# Reshaping a nanobody against a glycosyl transferase family 3 domain protein

The target is the glycosyl transferase family 3 N-terminal domain-containing protein from Cyanophyceae.

Target sequence, possibly a single domain of the protein: MQAQAALPQLSVEQIVERIFTSRKISRADQQWLMSAMLSKDSLSPEDQTLISRLFHSLQKGTIRAVD

Starting nanobody, numbered sequentially rather than by an antibody scheme: EVQLVESGGGLVQPGGSLRLSCAASGFKLSLWDVSWVRQAPGKGLEWIGRIEPDDDTAYNPSLKSLVTISRDNSKNTLYLQMNSLRAEDTATYYCARFRSWYNPDTGYLSDSVDYWGQGTTVTVSS

The two are predicted to dock like this:
């Protein structure tokens, strides 16, 4: 069932994977991702790529904003 | 330890078909842009196409009718189906993983290759 890994803390990869799987992103997730991109000096190159691909998909409309 | 390993190359007759595989390890292929690229003998690199994490595809317009890219996430493997092969399709075929940077101020997505496979050679000859 889709309720796997509702644990206290998820990695960037886990959050991004969840969003690509569901094709939906909440306003809270959008704000979190935008804040992470603006403070990119703290992100690994791999995490930057994952978030960047996600924002690209949001810009294209292949992932839908909800809420 | 990111690795990309291409396979499936070989000798094929003109008009034939071939499917290449790119087995990825050390990362989840489904979350990354991994492209197919080829290099014919004595020539530069030619981008073939990609499939993105949202399943959007993009192809080099000059090759679009000859190729299909697909992905099997359960095997962490990317595929390139090639049809109606010609002598000019003789090349080494690579898969390449792209690192990306999104600038929220400009809306630009920039990318560059951070890992290459070793390549698999396709020869189209009678």
């Amino acid at each position: 069932m889709q309720a796997q890994a509702a644990l206290p803390q998820l990695s960037v990869e886990q959050i991004v994977e969840r969003i690509f799987t569901s094709r939906k992103i909440s306003r809270a997730d959008q704000q979190w991702l935008m804040s992470a991109m603006l403070s990119k000096d703290s992100l690994s190159p791999e995490d930057q790529t994952l978030i960047s691909r996600l924002f690209h998909s949001l810009q294209k409309g292949t992932i839908r904003a909800v809420d | 330890e990111v690795q990309l390993v291409e396979s499936g190359g070989g000798l094929v007759q003109p008009g034939g078909s071939l499917r290449l595989s790119c087995a990825a390890s050390g990362f989840k292929l489904s979350l990354w842009d991994v492209s197919w690229v080829r290099q014919a003998p004595g020539k530069g690199l030619e981008w073939i196409g990609r499939i993105e994490p949202d399943d959007d595809t993009a192809y080099n317009p000059s090759l679009k009718s000859l190729v299909t890219i697909s992905r099997d996430n359960s095997k962490n493997t990317l595929y390139l189906q090639m049809n109606s092969l010609r002598a000019e399709d003789t090349a080494t075929y690579y898969c390449a993983r792209f690192r990306s940077w999104y600038n929220p101020d400009t809306g630009y997505l920039s990318d560059s290759v951070d890992y290459w496979g070793q390549g698999t050679t396709v020869t189209v000859s009678s």

All structures and binding effects here are model predictions, and experiments might show otherwise.

## The CDR2 and CDR1 contacts around target Phe20

The first candidate changes the binder's aspartate 54 to tryptophan, in CDR2. In the starting design, which is the current lead, Asp54 forms a salt bridge with target Lys60 and hydrogen bonds with target Ser57 and Thr62. It also rests against the target's Phe20 and makes a backbone hydrogen bond to its Arg23.

The candidate ranks worse and is set aside. Trp54 lies against target Phe20, Arg23, Ser57, Thr62 and Ile63 and hydrogen bonds to the backbone of Phe20, but the aspartate's polar bonds are gone. Binder Glu52 also loses its salt bridge with target Arg53. The added surface probably cannot make up for a small acid well matched to nearby hydroxyls and positive charge.

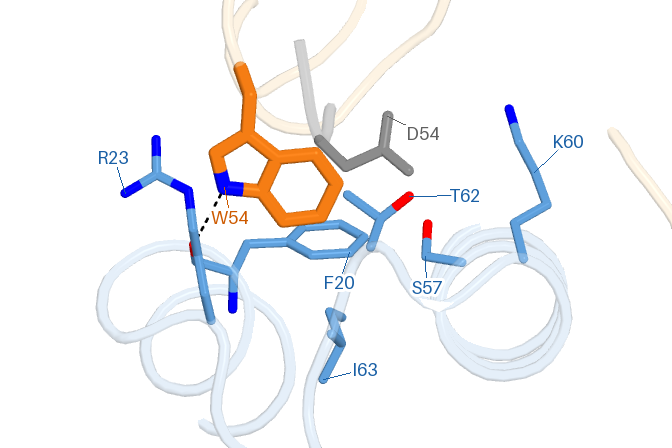
Aspartate 54 to tryptophan, with the old side chain in gray, the new one in orange, and target Phe20, Arg23, Ser57, Lys60, Thr62 and Ile63 in blue. Dashes in these pictures mark polar contacts in a single prediction; the text goes by what most predictions agree on, which may be fewer bonds.

The next candidate pairs leucine 31 to tryptophan, in CDR1, with arginine 99 to threonine, in CDR3. Leu31 sits against target Glu13, Glu17 and Leu50, while Arg99 touches target Pro45.

The pair is predicted to bind far worse and is dropped. The model cannot place this nanobody reliably, so there are no new contacts to read. A bulky indole may not fit where the leucine sits, but the effects of the two mutations cannot be separated.

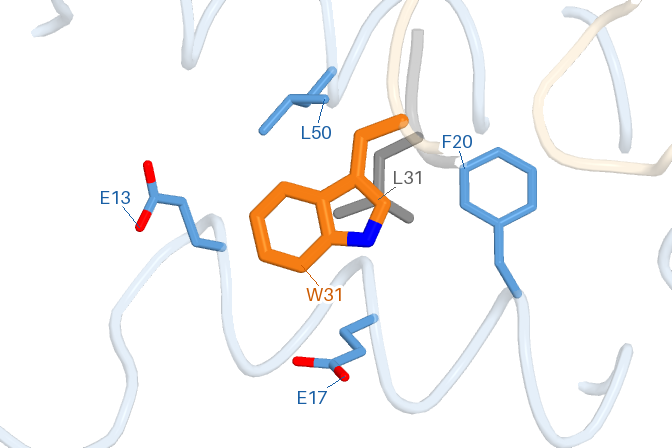
Leucine 31 to tryptophan, shown with target Glu13, Glu17, Phe20 and Leu50.

## CDR3 along the target helix from Pro45 to His56

In CDR3, Leu109 lies against target Ser52 and His56. Changing leucine 109 to isoleucine moves the branch in the side chain closer to the backbone.

The ranking is essentially unchanged, and the current lead stays. Ile109 touches the same target residues, which suggests that this spot accepts either shape of a medium-sized hydrophobic side chain.

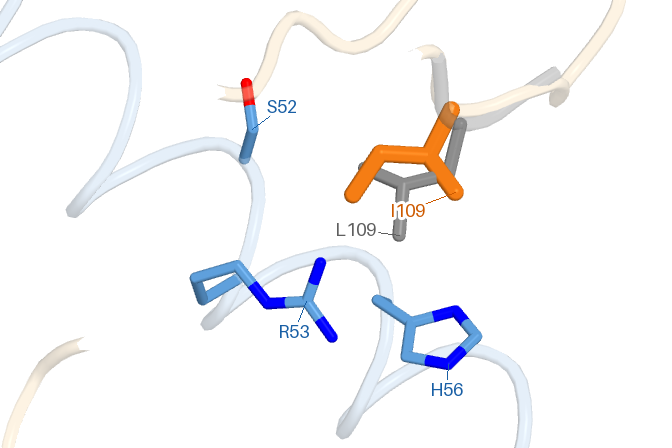
Leucine 109 to isoleucine, beside target Ser52, Arg53 and His56.

At the same position, leucine 109 to arginine puts a long, charged side chain in place of the one resting on target Ser52 and His56.

This mutation is computed to be unfavorable and is not kept. Arg109 still touches His56 but leaves Ser52, and its charge comes close to target Arg53. Binder Asp54 also slips off target Phe20. Since isoleucine is tolerated here, repulsion between the arginines is a plausible cause.

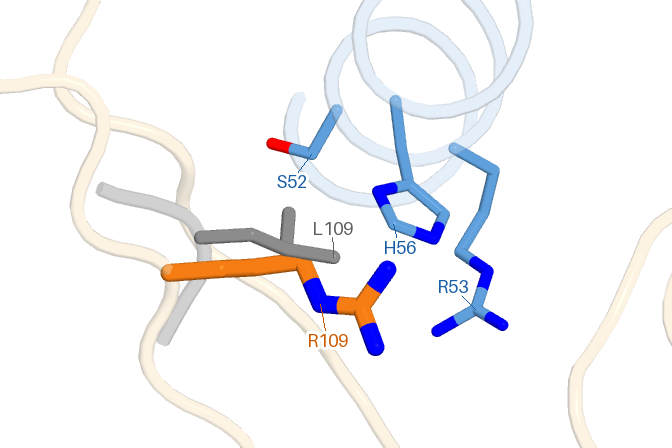
Leucine 109 to arginine, beside target Ser52, Arg53 and His56.

Near the base of CDR3, Arg97 forms a salt bridge with target Glu46. The candidate here changes arginine 97 to histidine.

By the model, it is far less likely to bind, so Arg97 stays. No dependable arrangement of the complex emerges. Histidine is shorter than arginine and mostly uncharged at neutral pH, so it is probably a poor partner for the glutamate, though there are no contacts to confirm this.

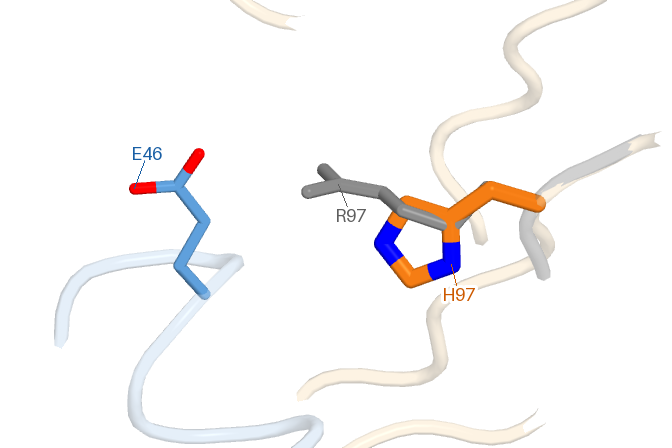
Arginine 97 to histidine, with the variant laid onto the earlier design's pose near target Glu46.

Another candidate combines arginine 99 to tyrosine with tryptophan 101 to tyrosine. In the current lead, these CDR3 residues touch target Pro45 and Gln48, respectively.

The combination ranks far worse and is discarded. Tyr99 keeps the Pro45 contact and adds a hydrogen bond to Gln48, while Tyr101 only grazes target Gln48 and Ser52. Looser packing could contribute, but these modest shifts do not explain so large a drop, and neither mutation can be singled out.

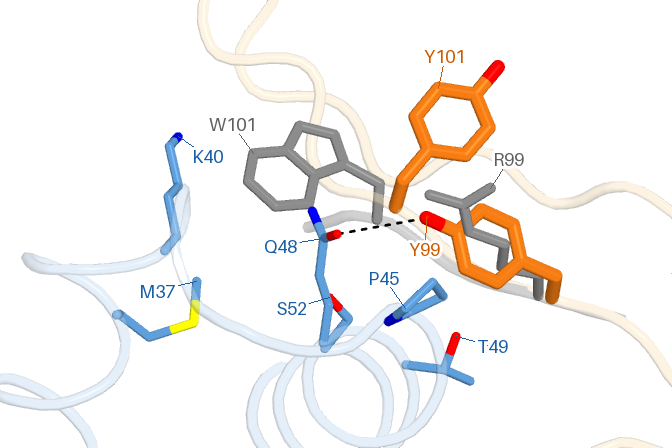
Arginine 99 to tyrosine and tryptophan 101 to tyrosine, with target Met37, Lys40, Pro45, Gln48, Thr49 and Ser52.

## Around target Arg53 and Thr49

The binder's Arg50, in CDR2, holds its positive charge near that of target Arg53. Changing arginine 50 to tyrosine replaces it with a neutral aromatic ring.

The result is predicted to bind far worse, and the arginine is retained. Tyr50 makes no lasting contact with the target. Binder Leu109 now touches Arg53, but binder Asp33 stops packing against it and binder Ser100 loses its hydrogen bond to it. Arg50 may help organize the surrounding loops, so an apparent charge conflict is not always safe to remove.

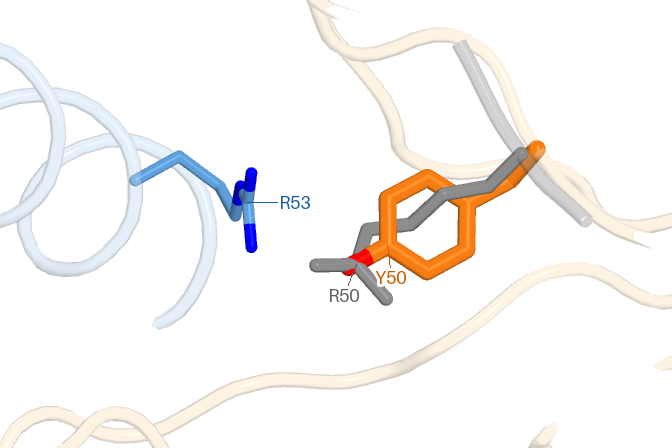
Arginine 50 to tyrosine, shown with target Arg53.

From CDR1, Asp33 both presses against target Arg53 and forms a salt bridge with it. The next mutation is aspartate 33 to leucine.

This candidate ranks better and becomes the current lead. Leu33 still lies against Arg53, without the salt bridge. Binder Arg50 is no longer close to that target charge, and binder Asp54 gives up its contact with target Phe20. The binder's Glu52 and Asp111 already pair with Arg53, so another acid may add little while being costly to strip of water. Leucine could instead cover the hydrocarbon part of the arginine.

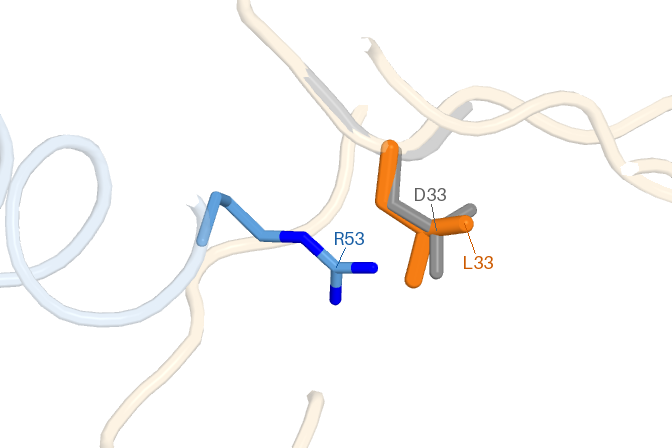
Aspartate 33 to leucine, shown with target Arg53.

Next door in CDR1, Trp32 spans target Glu46, Thr49 and Leu50. Tryptophan 32 to tyrosine gives this position a smaller aromatic side chain.

The mutation is computed to be favorable and joins Leu33 in the current lead. Tyr32 keeps Thr49 and Leu50 but lets go of Glu46. Elsewhere, binder Lys28 gains a salt bridge with target Glu13, and binder Leu31 leaves target Phe20. Binder Tyr102 picks up target His56 while losing its contact with Gln59 and its backbone hydrogen bond to Ser52. The benefit may come from the loops settling differently, but no single contact accounts for it.

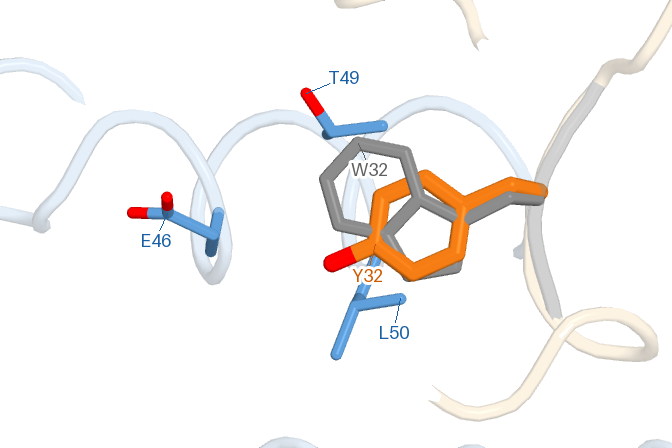
Tryptophan 32 to tyrosine, with target Glu46, Thr49 and Leu50.

In CDR3, Ser100 sits against target Thr49 and makes a backbone hydrogen bond to it. This candidate changes serine 100 to isoleucine.

The model finds it far less likely to bind, and Ser100 remains. The predicted complex is too uncertain to inspect. A backbone hydrogen bond implies a close approach to the target helix, which probably leaves little room for a larger, branched side chain.

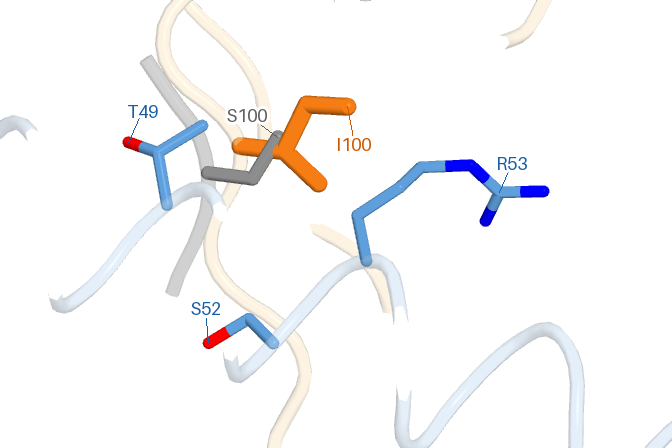
Serine 100 to isoleucine, with target Thr49, Ser52 and Arg53.

## The middle of the CDR3 loop

The following candidate combines proline 104 to leucine with leucine 109 to isoleucine. Pro104 has no consistent target contact in the current lead, and Leu109 rests on target Ser52 and His56.

Together they are predicted to bind better, and both are carried forward. Leu104 reaches target Met37 and Phe55, while Ile109 adds target Arg53 to the leucine's contacts. Binder Ser100 gains a hydrogen bond to Arg53, and binder Trp101 meets target Lys40. Binder Tyr102 gains a backbone hydrogen bond to Lys40 and loses a hydrogen bond to target Gln59.

Covering the nonpolar Met37 and Phe55 with leucine is a likely source of the gain, since Ile109 alone makes little difference in the starting design. The background has changed, however, and Leu104 is not tested alone, so the two may cooperate.

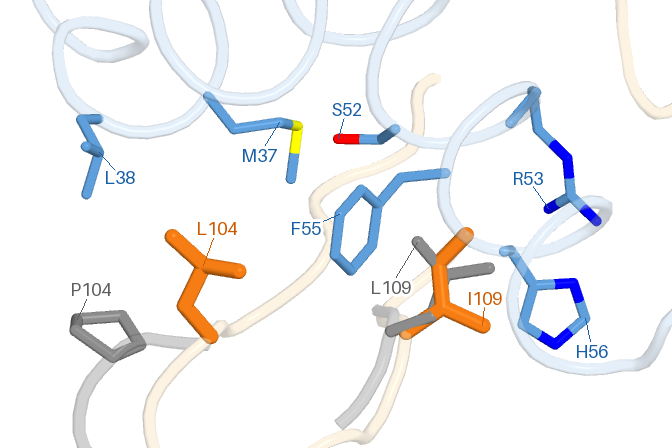
Proline 104 to leucine and leucine 109 to isoleucine, with target Met37, Leu38, Ser52, Arg53, Phe55 and His56.

## CDR1 and the target's glutamates

Back in CDR1, tyrosine 32 to leucine replaces the ring lying on target Thr49 and Leu50 with an aliphatic side chain.

The candidate ranks far worse than the current lead and is dropped. Leu32 touches only Thr49. In CDR3, Arg97 loses its salt bridge with target Glu46, and Arg99 loses its hydrogen bond to target Gln48. Hydrophobicity alone seems insufficient here: an aromatic ring may be needed to reach across to Leu50.

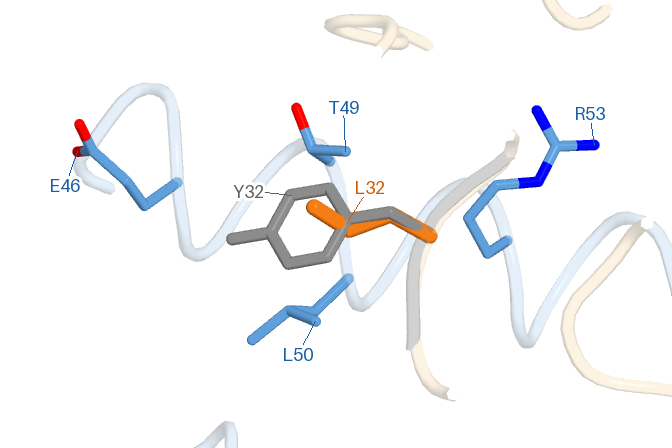
Tyrosine 32 to leucine, with target Glu46, Thr49, Leu50 and Arg53.

The binder's Lys28 lies along target Glu13 and Glu17 and forms salt bridges with them. The candidate here is lysine 28 to tryptophan.

Predicted binding is about the same, so the lysine stays. Trp28 rests on Glu13 alone, with no salt bridge, and binder Arg99 loses its hydrogen bond to target Gln48. Salt bridges that compete with water often contribute little overall, which may be why ring packing can stand in for them.

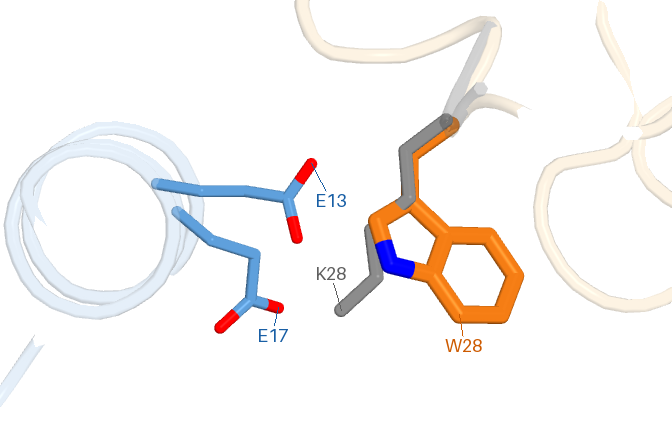
Lysine 28 to tryptophan, with target Glu13 and Glu17.

Changing tyrosine 32 to tryptophan returns the starting residue to the position where Tyr32 now touches target Thr49 and Leu50.

The candidate ranks about level with the current lead, which keeps Tyr32. Trp32 contacts Thr49 and Leu50 as well as target Glu46. The salt bridges from binder Lys28 to target Glu13 and from binder Arg97 to Glu46 disappear, as does the hydrogen bond from binder Arg99 to target Gln48.

Tyrosine's earlier advantage thus seems to depend on the rest of the binder. The Arg97 and Arg99 bonds also vanish with Leu32, so their loss is unlikely to explain that candidate's drop by itself. The missing ring is the likelier cause.

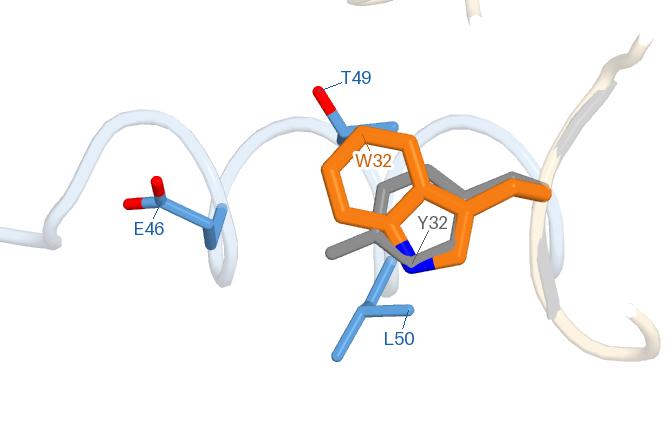
Tyrosine 32 to tryptophan, with target Glu46, Thr49 and Leu50.

## CDR3 beside target Lys40, Pro45 and Gln48

Binder Arg99 touches target Pro45 and hydrogen bonds to target Gln48. Arginine 99 to leucine makes this side chain shorter and nonpolar.

The mutation is computed to be roughly neutral and is not adopted. Leu99 keeps the Pro45 contact without the hydrogen bond, suggesting that neither that bond nor the charge contributes much.

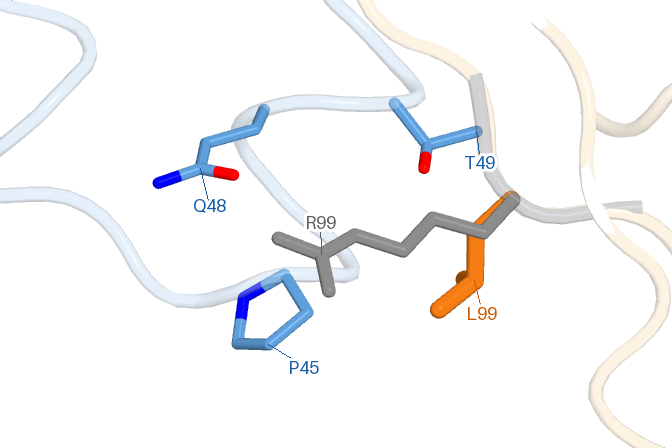
Arginine 99 to leucine, with target Pro45, Gln48 and Thr49.

Nearby, binder Trp101 lies against target Lys40, Asp41 and Gln48. Tryptophan 101 to aspartate exchanges its large ring system for a small acid.

By the model, this candidate is about as likely to bind as the current lead, which is unchanged. Asp101 loses the packing but forms a salt bridge with Lys40. One kind of interaction appears to compensate for the other.

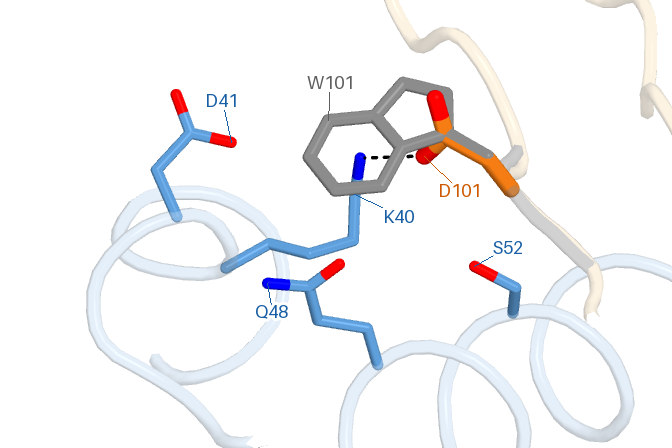
Tryptophan 101 to aspartate, with target Lys40, Asp41, Gln48 and Ser52.

Arginine 99 to glutamine places a neutral, polar side chain where the arginine meets target Pro45 and Gln48.

The ranking hardly moves, and Arg99 is retained. Gln99 only brushes target Pro45 and Thr49. Together with the leucine result, this suggests that the current lead depends little on side-chain contacts at position 99.

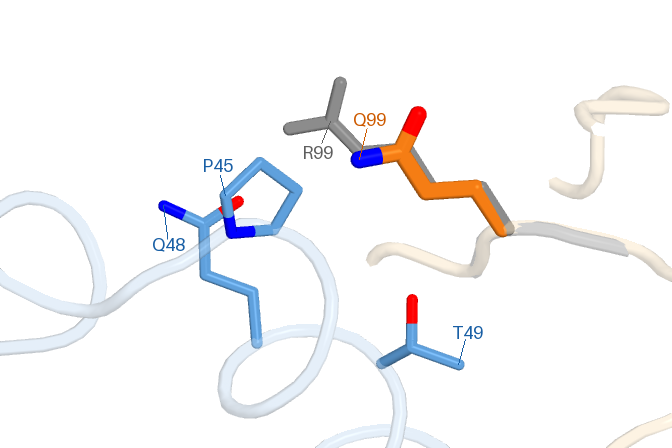
Arginine 99 to glutamine, with target Pro45, Gln48 and Thr49.

## The CDR2 turn

In CDR2, Pro53 sits against target Phe20 and Arg53. This candidate changes proline 53 to tryptophan.

It is predicted to bind worse and is not kept. Trp53 contacts target Phe20, Arg23, Ser57, Thr62 and Ile63 and hydrogen bonds to Ser57. However, binder Glu52 loses its salt bridge with target Lys60, binder Asp54 its backbone hydrogen bond to Arg23, and binder Lys28 its salt bridge with target Glu13. As at position 54, a large ring seems to gain surface at the expense of the polar network. Proline may also help hold the turn in shape.

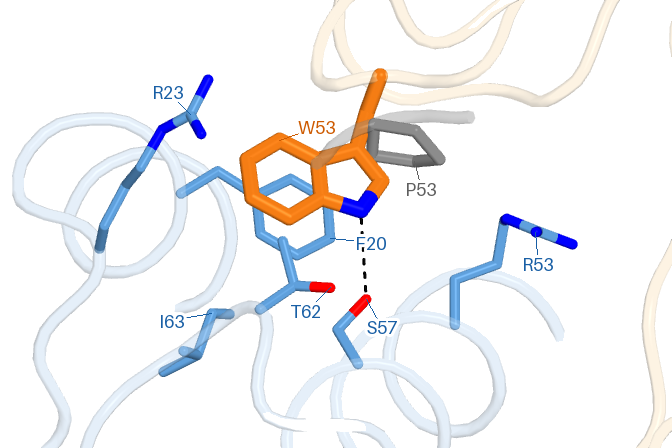
Proline 53 to tryptophan, with target Phe20, Arg23, Arg53, Ser57, Thr62 and Ile63.

## The interface as a whole

The best design carries aspartate 33 to leucine, tryptophan 32 to tyrosine, proline 104 to leucine and leucine 109 to isoleucine. It ranks far better than the starting nanobody, and the model is confident in its interface.

Final sequence: EVQLVESGGGLVQPGGSLRLSCAASGFKLSLYLVSWVRQAPGKGLEWIGRIEPDDDTAYNPSLKSLVTISRDNSKNTLYLQMNSLRAEDTATYYCARFRSWYNLDTGYISDSVDYWGQGTTVTVSS

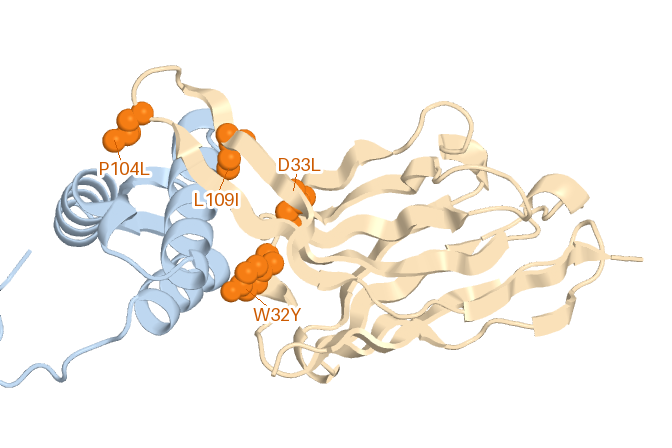
The whole final complex, with the target in pale blue, the binder in pale orange and the side chains that differ from the start as orange spheres.

The predictions favor a binder that surrounds target Arg53 with mixed chemistry: acids at binder positions 52 and 111, aliphatic side chains at 33 and 109, and a small serine at 100. They favor an aromatic ring at 32, spanning target Thr49 and Leu50. Leucine at 104, in combination with Ile109, is also favored, and it joins binder Tyr102 on the target's Met37 and Phe55.

In CDR2, the model prefers a compact, acidic turn, with Pro53 and Asp54 retained beside target Arg23, Ser57, Lys60 and Thr62. Binder Arg50 and Arg97 look worth keeping, although each faces only one substitute and their direct contacts do not fully explain their value. Binder positions 28, 99 and 101 appear more permissive, at least when changed singly in the best design.

The predictions argue against tryptophan at binder position 53 or 54, a bulky branched residue at 100, positive charge at 109 and loss of the ring at 32. They also disfavor Trp31 with Thr99, and Tyr99 with Tyr101, as pairs. On this target, extra contact surface appears useful when it leaves the main polar network intact.